Fitting a nanobody to a rhodanese-like protein from Helicobacter mustelae

Lysine and tyrosine pose a double problem for a binder, because each carries a polar tip on a largely nonpolar body. Covering the body can be favorable, while burying the tip without a partner is costly. Our site, on a rhodanese-like domain-containing protein from Helicobacter mustelae, presented both kinds of residue along a helix, with strands nearby.

The target sequence was: MQVKALSPSEFVFKISSLMVIDTRNRVSFLSRHIKDSLNLQNYNLILNILDKNKIFKPVCFVCFSSRNAKKAAYQFVSLNPSYQHAYTYYLESSIMELDGLVEFVEFHSTNDFSSTISPIPPPPYLCHLSNQTTESNRPH

The starting nanobody was: QVQLQESGGGLVQPGGSLRLSCAASGDITRFSVTGWYRQSPGKQRELVATIFSDGDTFHVYSVKGRFTISRENAKNAWYLQMNSLKPEDTGVYYCHAEDRSGEDSWGQGTQVTVSS

A model of the two together, with the target as the first chain:
């Protein structure tokens, strides 16, 4: 099982065959995210959640930073030896580069019946915009 | 294309140690990720450990605390120190690299056998 980069155009081509995992903080995800994506930061639980929901697709990680999405992909693979797909993917760009290329969902404060809001587990790797230093993280 | 060659495999008793080396034919600073995979008999190739160019490391749970990956850019090499070896660690170990465009490079593999 290998980790593979997807350019924005390759991601657009493959998106219907992928389970997109958004590693951004919960506020960023709720504000705006790729349709049908999950905000899951506990990467050792991803397969259990996918199995419960009958999702048999390879995963693709997205974030504000492609570096952090790549790290999430390698951490996911290191934590999930039972993953059976040939590849785990990550987006080789910021999620922001997909504006106008794929469908996004926006959370609005009015009348959103969002049973589609993803669970809120604590993230093991936070994905930040460069001007968001650390929300509650501390250096080790 | 950069060529990768593993060394340091062999036969060892349970509880023993081995150090694997991957020598690259060129400058490894081009690789954002360098690492090790293994393939046990009758199983698929699996990740063992990775080290990023910034020094971040990831180890699979089954080897965490026993195996340590390291990287020496000046020597165009990375290593896997394997301690407290168990029979389930038996397999062919491959060094692996990924450049910043996501292009993969693989070694030929080295056999590690852990048996009494």

All structures were predicted, and every effect on binding came from a computed interface score rather than a measurement. Residues are numbered sequentially along each chain, not by an antibody scheme. Each step began from the best design so far, the parent sequence.

The first step paired H59→T in the binder's CDR2 loop with E98→Y in CDR3, and the result was far inferior by the score. H59 had only grazed target S78, whereas E98 had hydrogen-bonded to target Y74 and Y90. The variant had no reliable pose. Position 98 seemed the likelier cause, but the changes were not separated, and both were dropped.

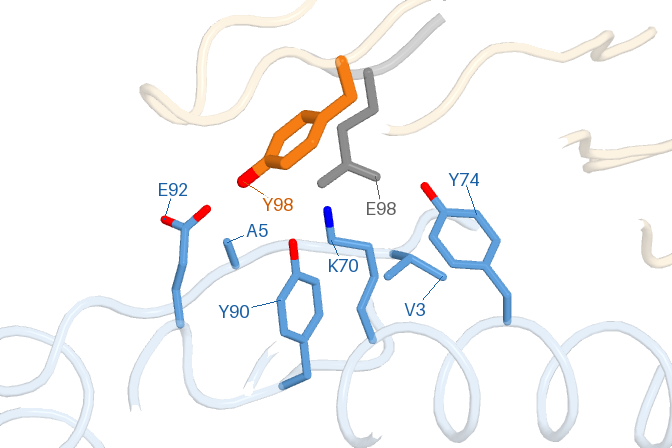
E98→Y near target K70, Y74 and Y90, with the old side chain gray, the new one orange and target residues blue. These views use one predicted model apiece and draw its polar contacts as dashes; only those that persist from model to model count as bonds in the text.

Next came S53→N in CDR2, which left the modelled interaction about as strong as before. Neither serine nor asparagine made a lasting contact with the target, and the parent sequence stayed.

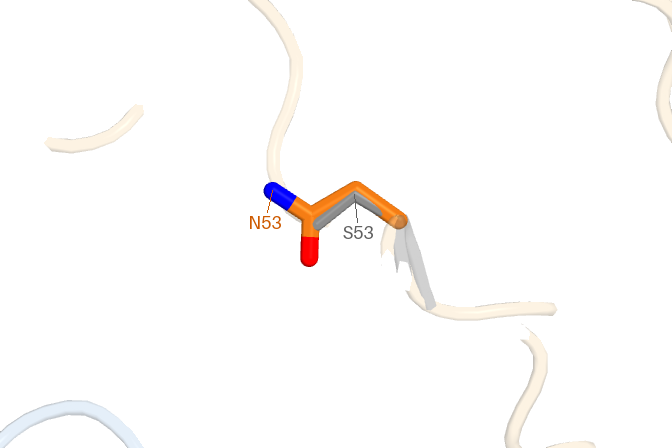
S53→N, with the old binder laid onto the new pose and no target residue close enough to draw.

With F52→D in CDR2 and D99→Y in CDR3, the nanobody was far less likely to bind, by the model. The F52 ring had rested against target K70, K71 and Y74, while D99 had scarcely reached K70. Aspartate might look attractive beside lysines, but it probably could not replace a ring lying along their carbon chains. This discarded pair gave no dependable pose in which to check that idea.

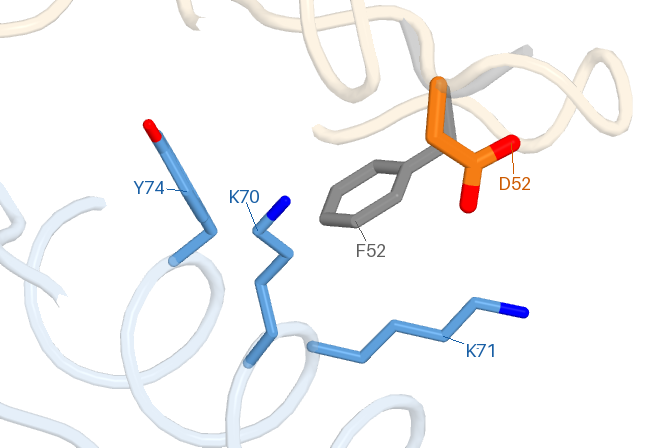
F52→D laid onto the parent's pose, with target K70, K71 and Y74.

The single CDR3 change G102→F made the modelled interaction much weaker. Glycine had just brushed target A5, and the variant could not be placed with confidence. Perhaps the ring lacked room, or the loop needed glycine's backbone freedom. Glycine was retained.

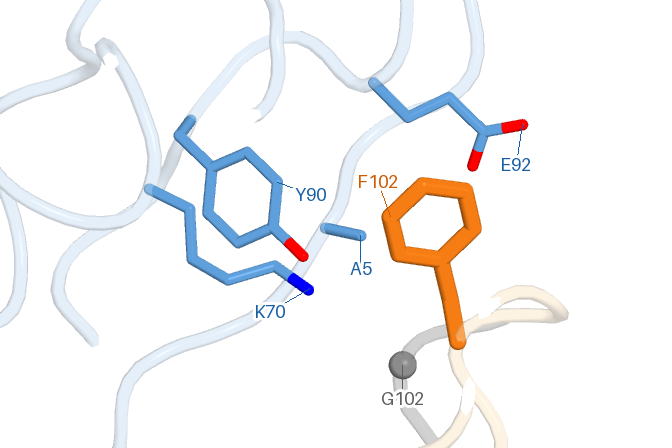
G102→F with target A5, K70, Y90 and E92.

Combining F58→Y in CDR2 with E98→L proved far inferior by the score, and neither was kept. F58 had lain against target Q75 and Y125, and tyrosine added a hydroxyl to that ring. Leucine put a branched hydrocarbon where glutamate had reached the target tyrosines. Without a trustworthy pose, this step could not apportion the loss.

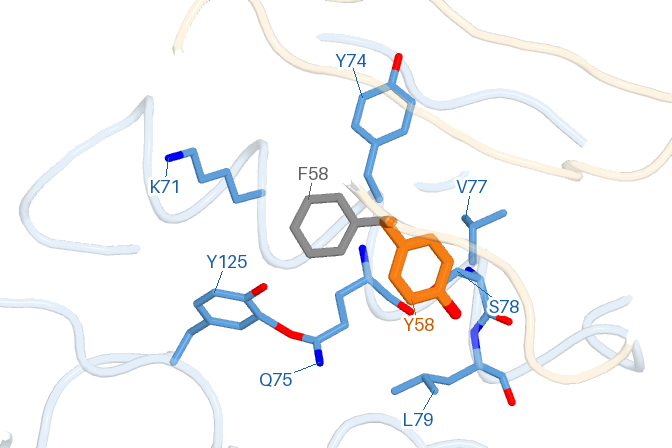
F58→Y laid onto the parent's pose, near target Y74, Q75 and Y125.

The next step joined T50→I and D54→M in CDR2 with E98→D, and the modelled interaction weakened greatly. T50 had sat against target Y74, and D54 had formed salt bridges with target R67 and K71. Isoleucine added bulk, methionine removed a complementary charge, and aspartate shortened the reach of position 98. Any of these might have mattered. The pose was unresolved and the parent sequence stood.

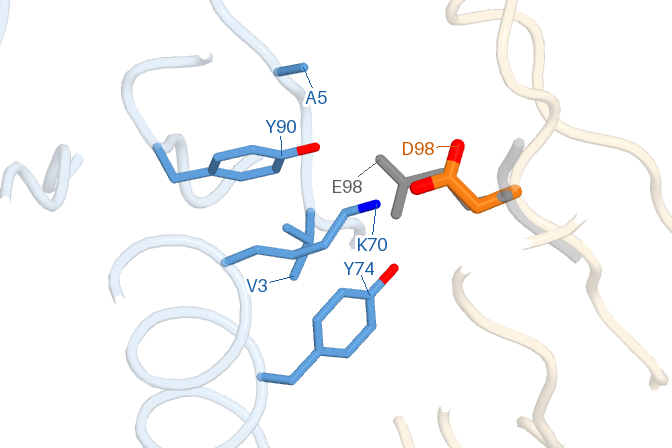
E98→D laid onto the parent's pose, near target K70, Y74 and Y90.

In CDR1, F31→L with V33→N made binding much less likely, by the model. F31 had no persistent target contact, while V33 had leaned on target Y74. The cause could have been altered packing there or an indirect change in loop shape, but no convincing pose emerged to distinguish them. The pair was set aside.

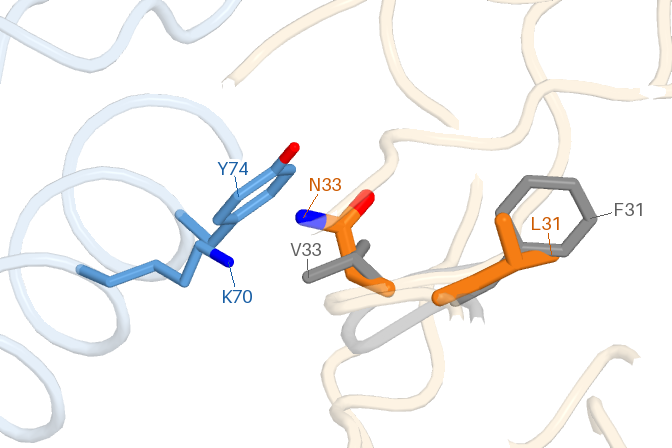
V33→N and F31→L laid onto the parent's pose, with target K70 and Y74.

On its own, E98→F was far inferior by the score and was rejected. Phenylalanine could not reproduce the hydrogen bonds to target Y74 and Y90, and the complex became uncertain. This isolated position 98 as sensitive, and suggested that a broad, rigid ring fitted poorly where a slender chain had been.

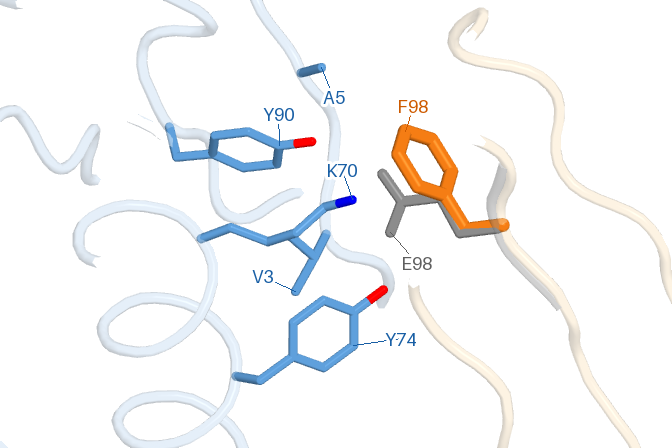
E98→F laid onto the parent's pose, near target K70, Y74 and Y90.

When F52→G, D56→G and F58→N were made together in CDR2, the modelled interaction became far weaker. They removed the rings that had covered the target helix, along with D56's packing and salt bridge to target K71. So much lost surface plausibly explained the lack of a settled pose, and none was carried forward.

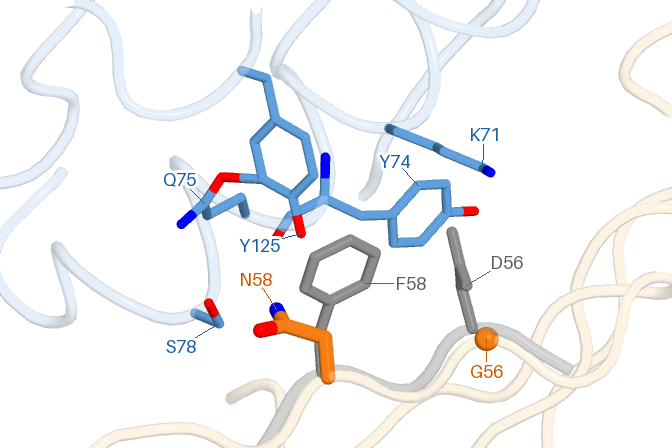
F58→N and D56→G laid onto the parent's pose, near target K71, Q75 and Y125.

D56→S alone left the nanobody less likely to bind, by the model. Serine is neutral and shorter, so it could not preserve the salt bridge to target K71. Although the new pose was unreliable, the result suggested that an acid was useful here, and D56 stayed.

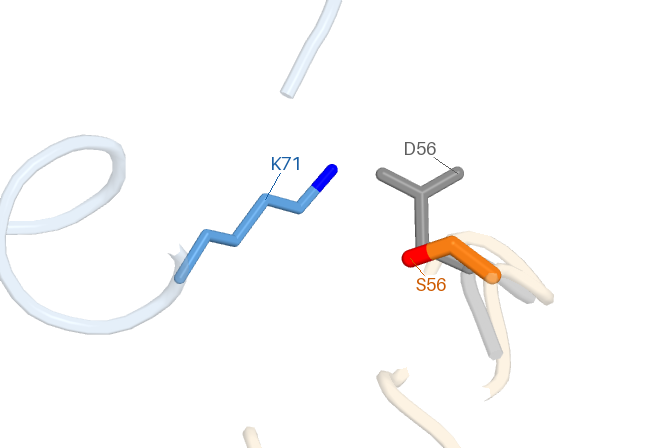
D56→S with target K71.

Another acid was neutralized by D104→N in CDR3, which came out about level by the score. Aspartate had lightly touched target Q2 and V3, and asparagine brushed only V3, while binder F58 gained contact with target Y74. This peripheral charge apparently mattered little. The parent sequence was unchanged.

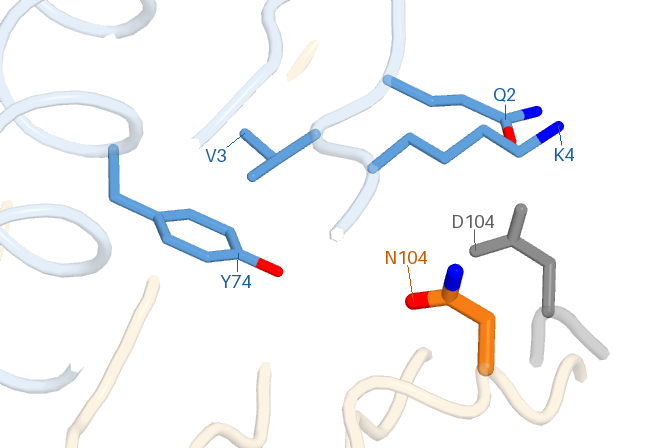
D104→N with target Q2, V3, K4 and Y74.

With V33→P in CDR1, the modelled interaction got much stronger. Proline lay against target Y74, as valine had, and the differences appeared around it. Binder S32 exchanged its hydrogen bond to target K70 for one involving the backbone, and binder E98 settled against target K70 and Y90, although binder F58 lost target Y125. Proline restricts the backbone, so it may have held the loop in a better-fitting shape. This variant became the parent sequence.

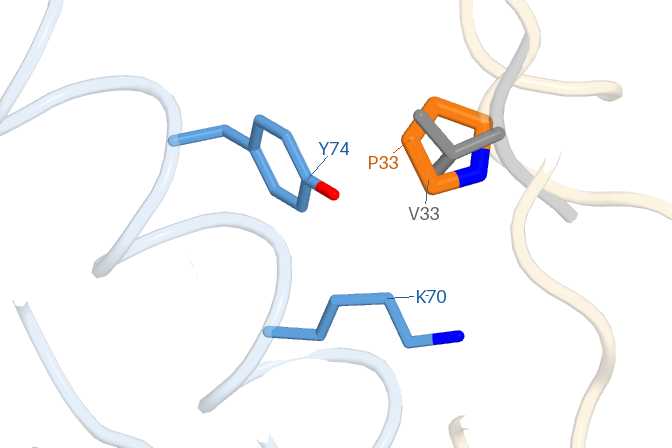
V33→P with target K70 and Y74, the old binder laid onto the new pose.

On that background, F58→Y was about as likely to bind as its parent, by the model. Phenylalanine had been touching target Y74 and Q75, and tyrosine kept Q75. The hydroxyl brought no clear benefit and was not adopted. Its tolerance pointed toward E98→L as the trouble in their earlier pairing, though the parent sequence had since changed.

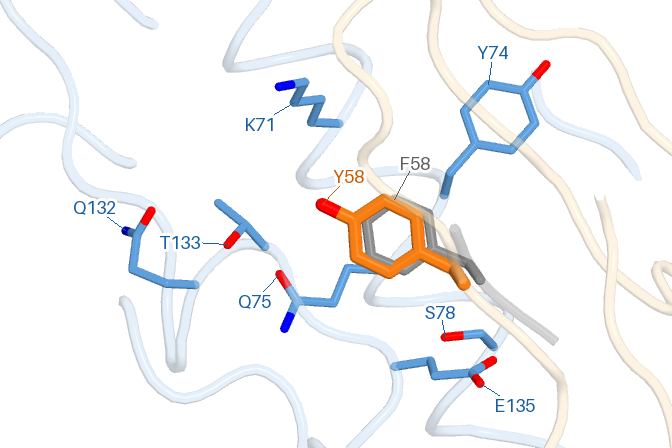
F58→Y near target K71, Y74, Q75 and S78.

R30→N in CDR1 made no appreciable difference by the score. Neither side chain consistently engaged the target, which fitted a position outside the interface, and arginine remained.

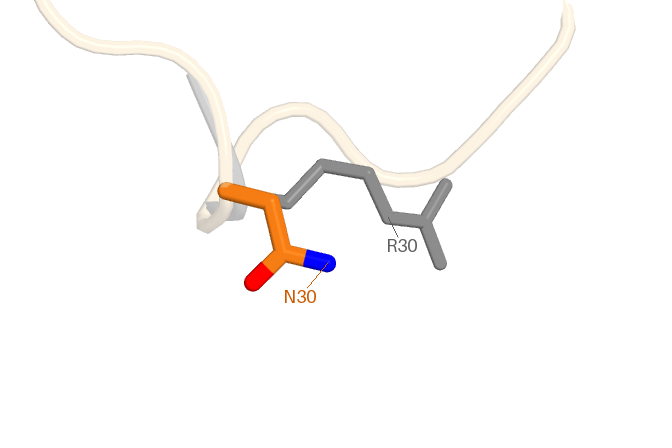
R30→N, with no target residue close enough to draw.

Then S32→E in CDR1, D56→E in CDR2 and E98→M in CDR3 together gave a design superior by the score. E32 kept the backbone hydrogen bond to target K70 and added a salt bridge to target R67. E56 preserved both the packing and the salt bridge with target K71. M98 gave up glutamate's hydrogen bonds and the salt bridge it had by then formed with K70, and nestled against target K70, Y74 and Y90.

Those polar contacts at position 98 were therefore dispensable in this setting. Methionine, like glutamate, is long, flexible and unbranched near the backbone, so shape may have counted for more than charge. No single change could take the credit, and all three entered the parent sequence.

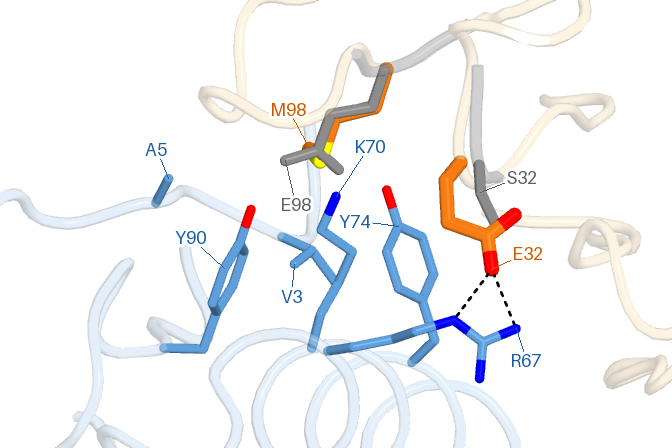
E98→M and S32→E near target R67, K70, Y74 and Y90.

F52→V in CDR2 with G102→R in CDR3 weakened the modelled interaction sharply. F52 had still covered target K70, K71 and Y74, while G102 had skimmed target A5 and Y90. Valine offered less surface, and arginine brought bulk and positive charge toward a basic site. Either might explain why no credible pose was found, and both were dropped.

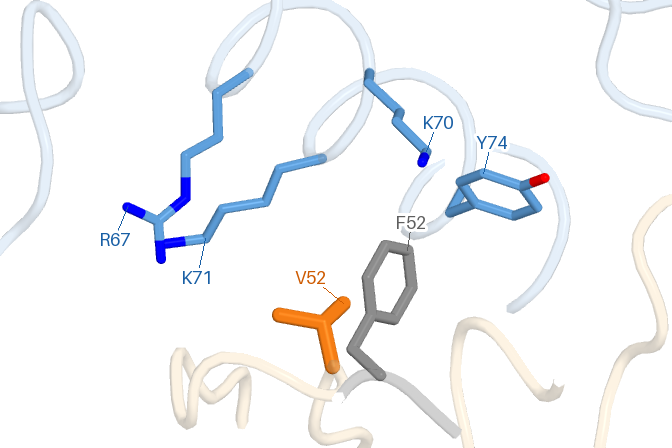
F52→V with target R67, K70, K71 and Y74.

P33→N in CDR1 with R100→Y in CDR3 made the nanobody more likely to bind, by the model, and both were kept. N33 stayed against target Y74 and added hydrogen bonds to K70 and Y74, which proline's side chain could not supply. Position 100 remained marginal, grazing target R67 and E92 instead of K70 and E92. Elsewhere, binder E32 traded its backbone hydrogen bond to K70 for a salt bridge, framework Q44 met target A86, and framework L47 gained a hydrogen bond between its backbone and that of target M1.

The contacts suggested N33 as the main contributor, but it was not isolated. Asparagine here had earlier accompanied a large loss, so either F31→L caused that loss or the surrounding sequence mattered.

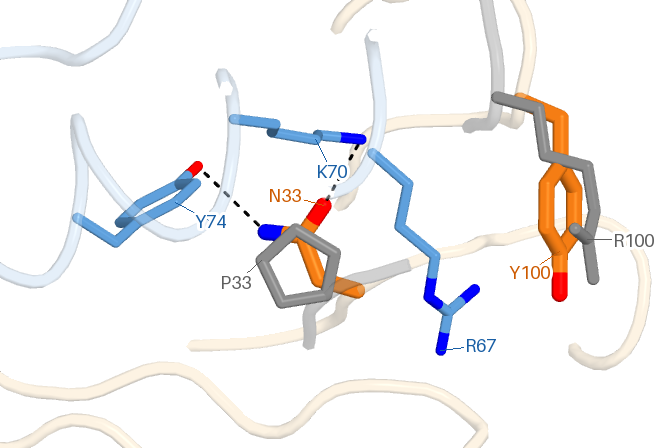
P33→N and R100→Y with target R67, K70 and Y74.

That design was the best overall and far superior to the start by the score, carrying S32→E, V33→N, D56→E, E98→M and R100→Y. Its interface was predicted with confidence.

Its sequence was: QVQLQESGGGLVQPGGSLRLSCAASGDITRFENTGWYRQSPGKQRELVATIFSDGETFHVYSVKGRFTISRENAKNAWYLQMNSLKPEDTGVYYCHAMDYSGEDSWGQGTQVTVSS

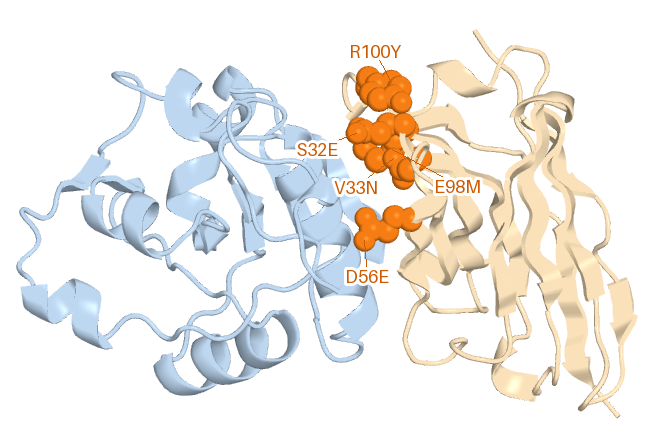
The whole final complex, with the target pale blue, the binder pale orange and side chains that differ from the start as orange spheres.

So what did this target want from a binder? The predictions favored covering the nonpolar parts of its helix while giving the polar tips partners. Aromatic rings at binder positions 52 and 58 lay across target K70, K71, Y74 and Q75, with T50 also against Y74. Acids at binder positions 32, 54 and 56 paired with target R67, K70 and K71, although the last two also sat near the like charge of target E135.

At binder position 33 the predictions favored proline or, in the final setting, a hydrogen-bonding asparagine. At 98 they favored a long, flexible chain beside target Y74 and Y90. The framework extended the interface, with R45 and L47 bonding to the backbone of target M1, Y37 to that of V3, and Y61 to that of S78.

The clearest things to avoid, by the model, were a ring at 98, a bulky replacement for G102 and loss of the acid at 56. Shrinking F52 also looked unfavorable, though it was only ever tried alongside other changes.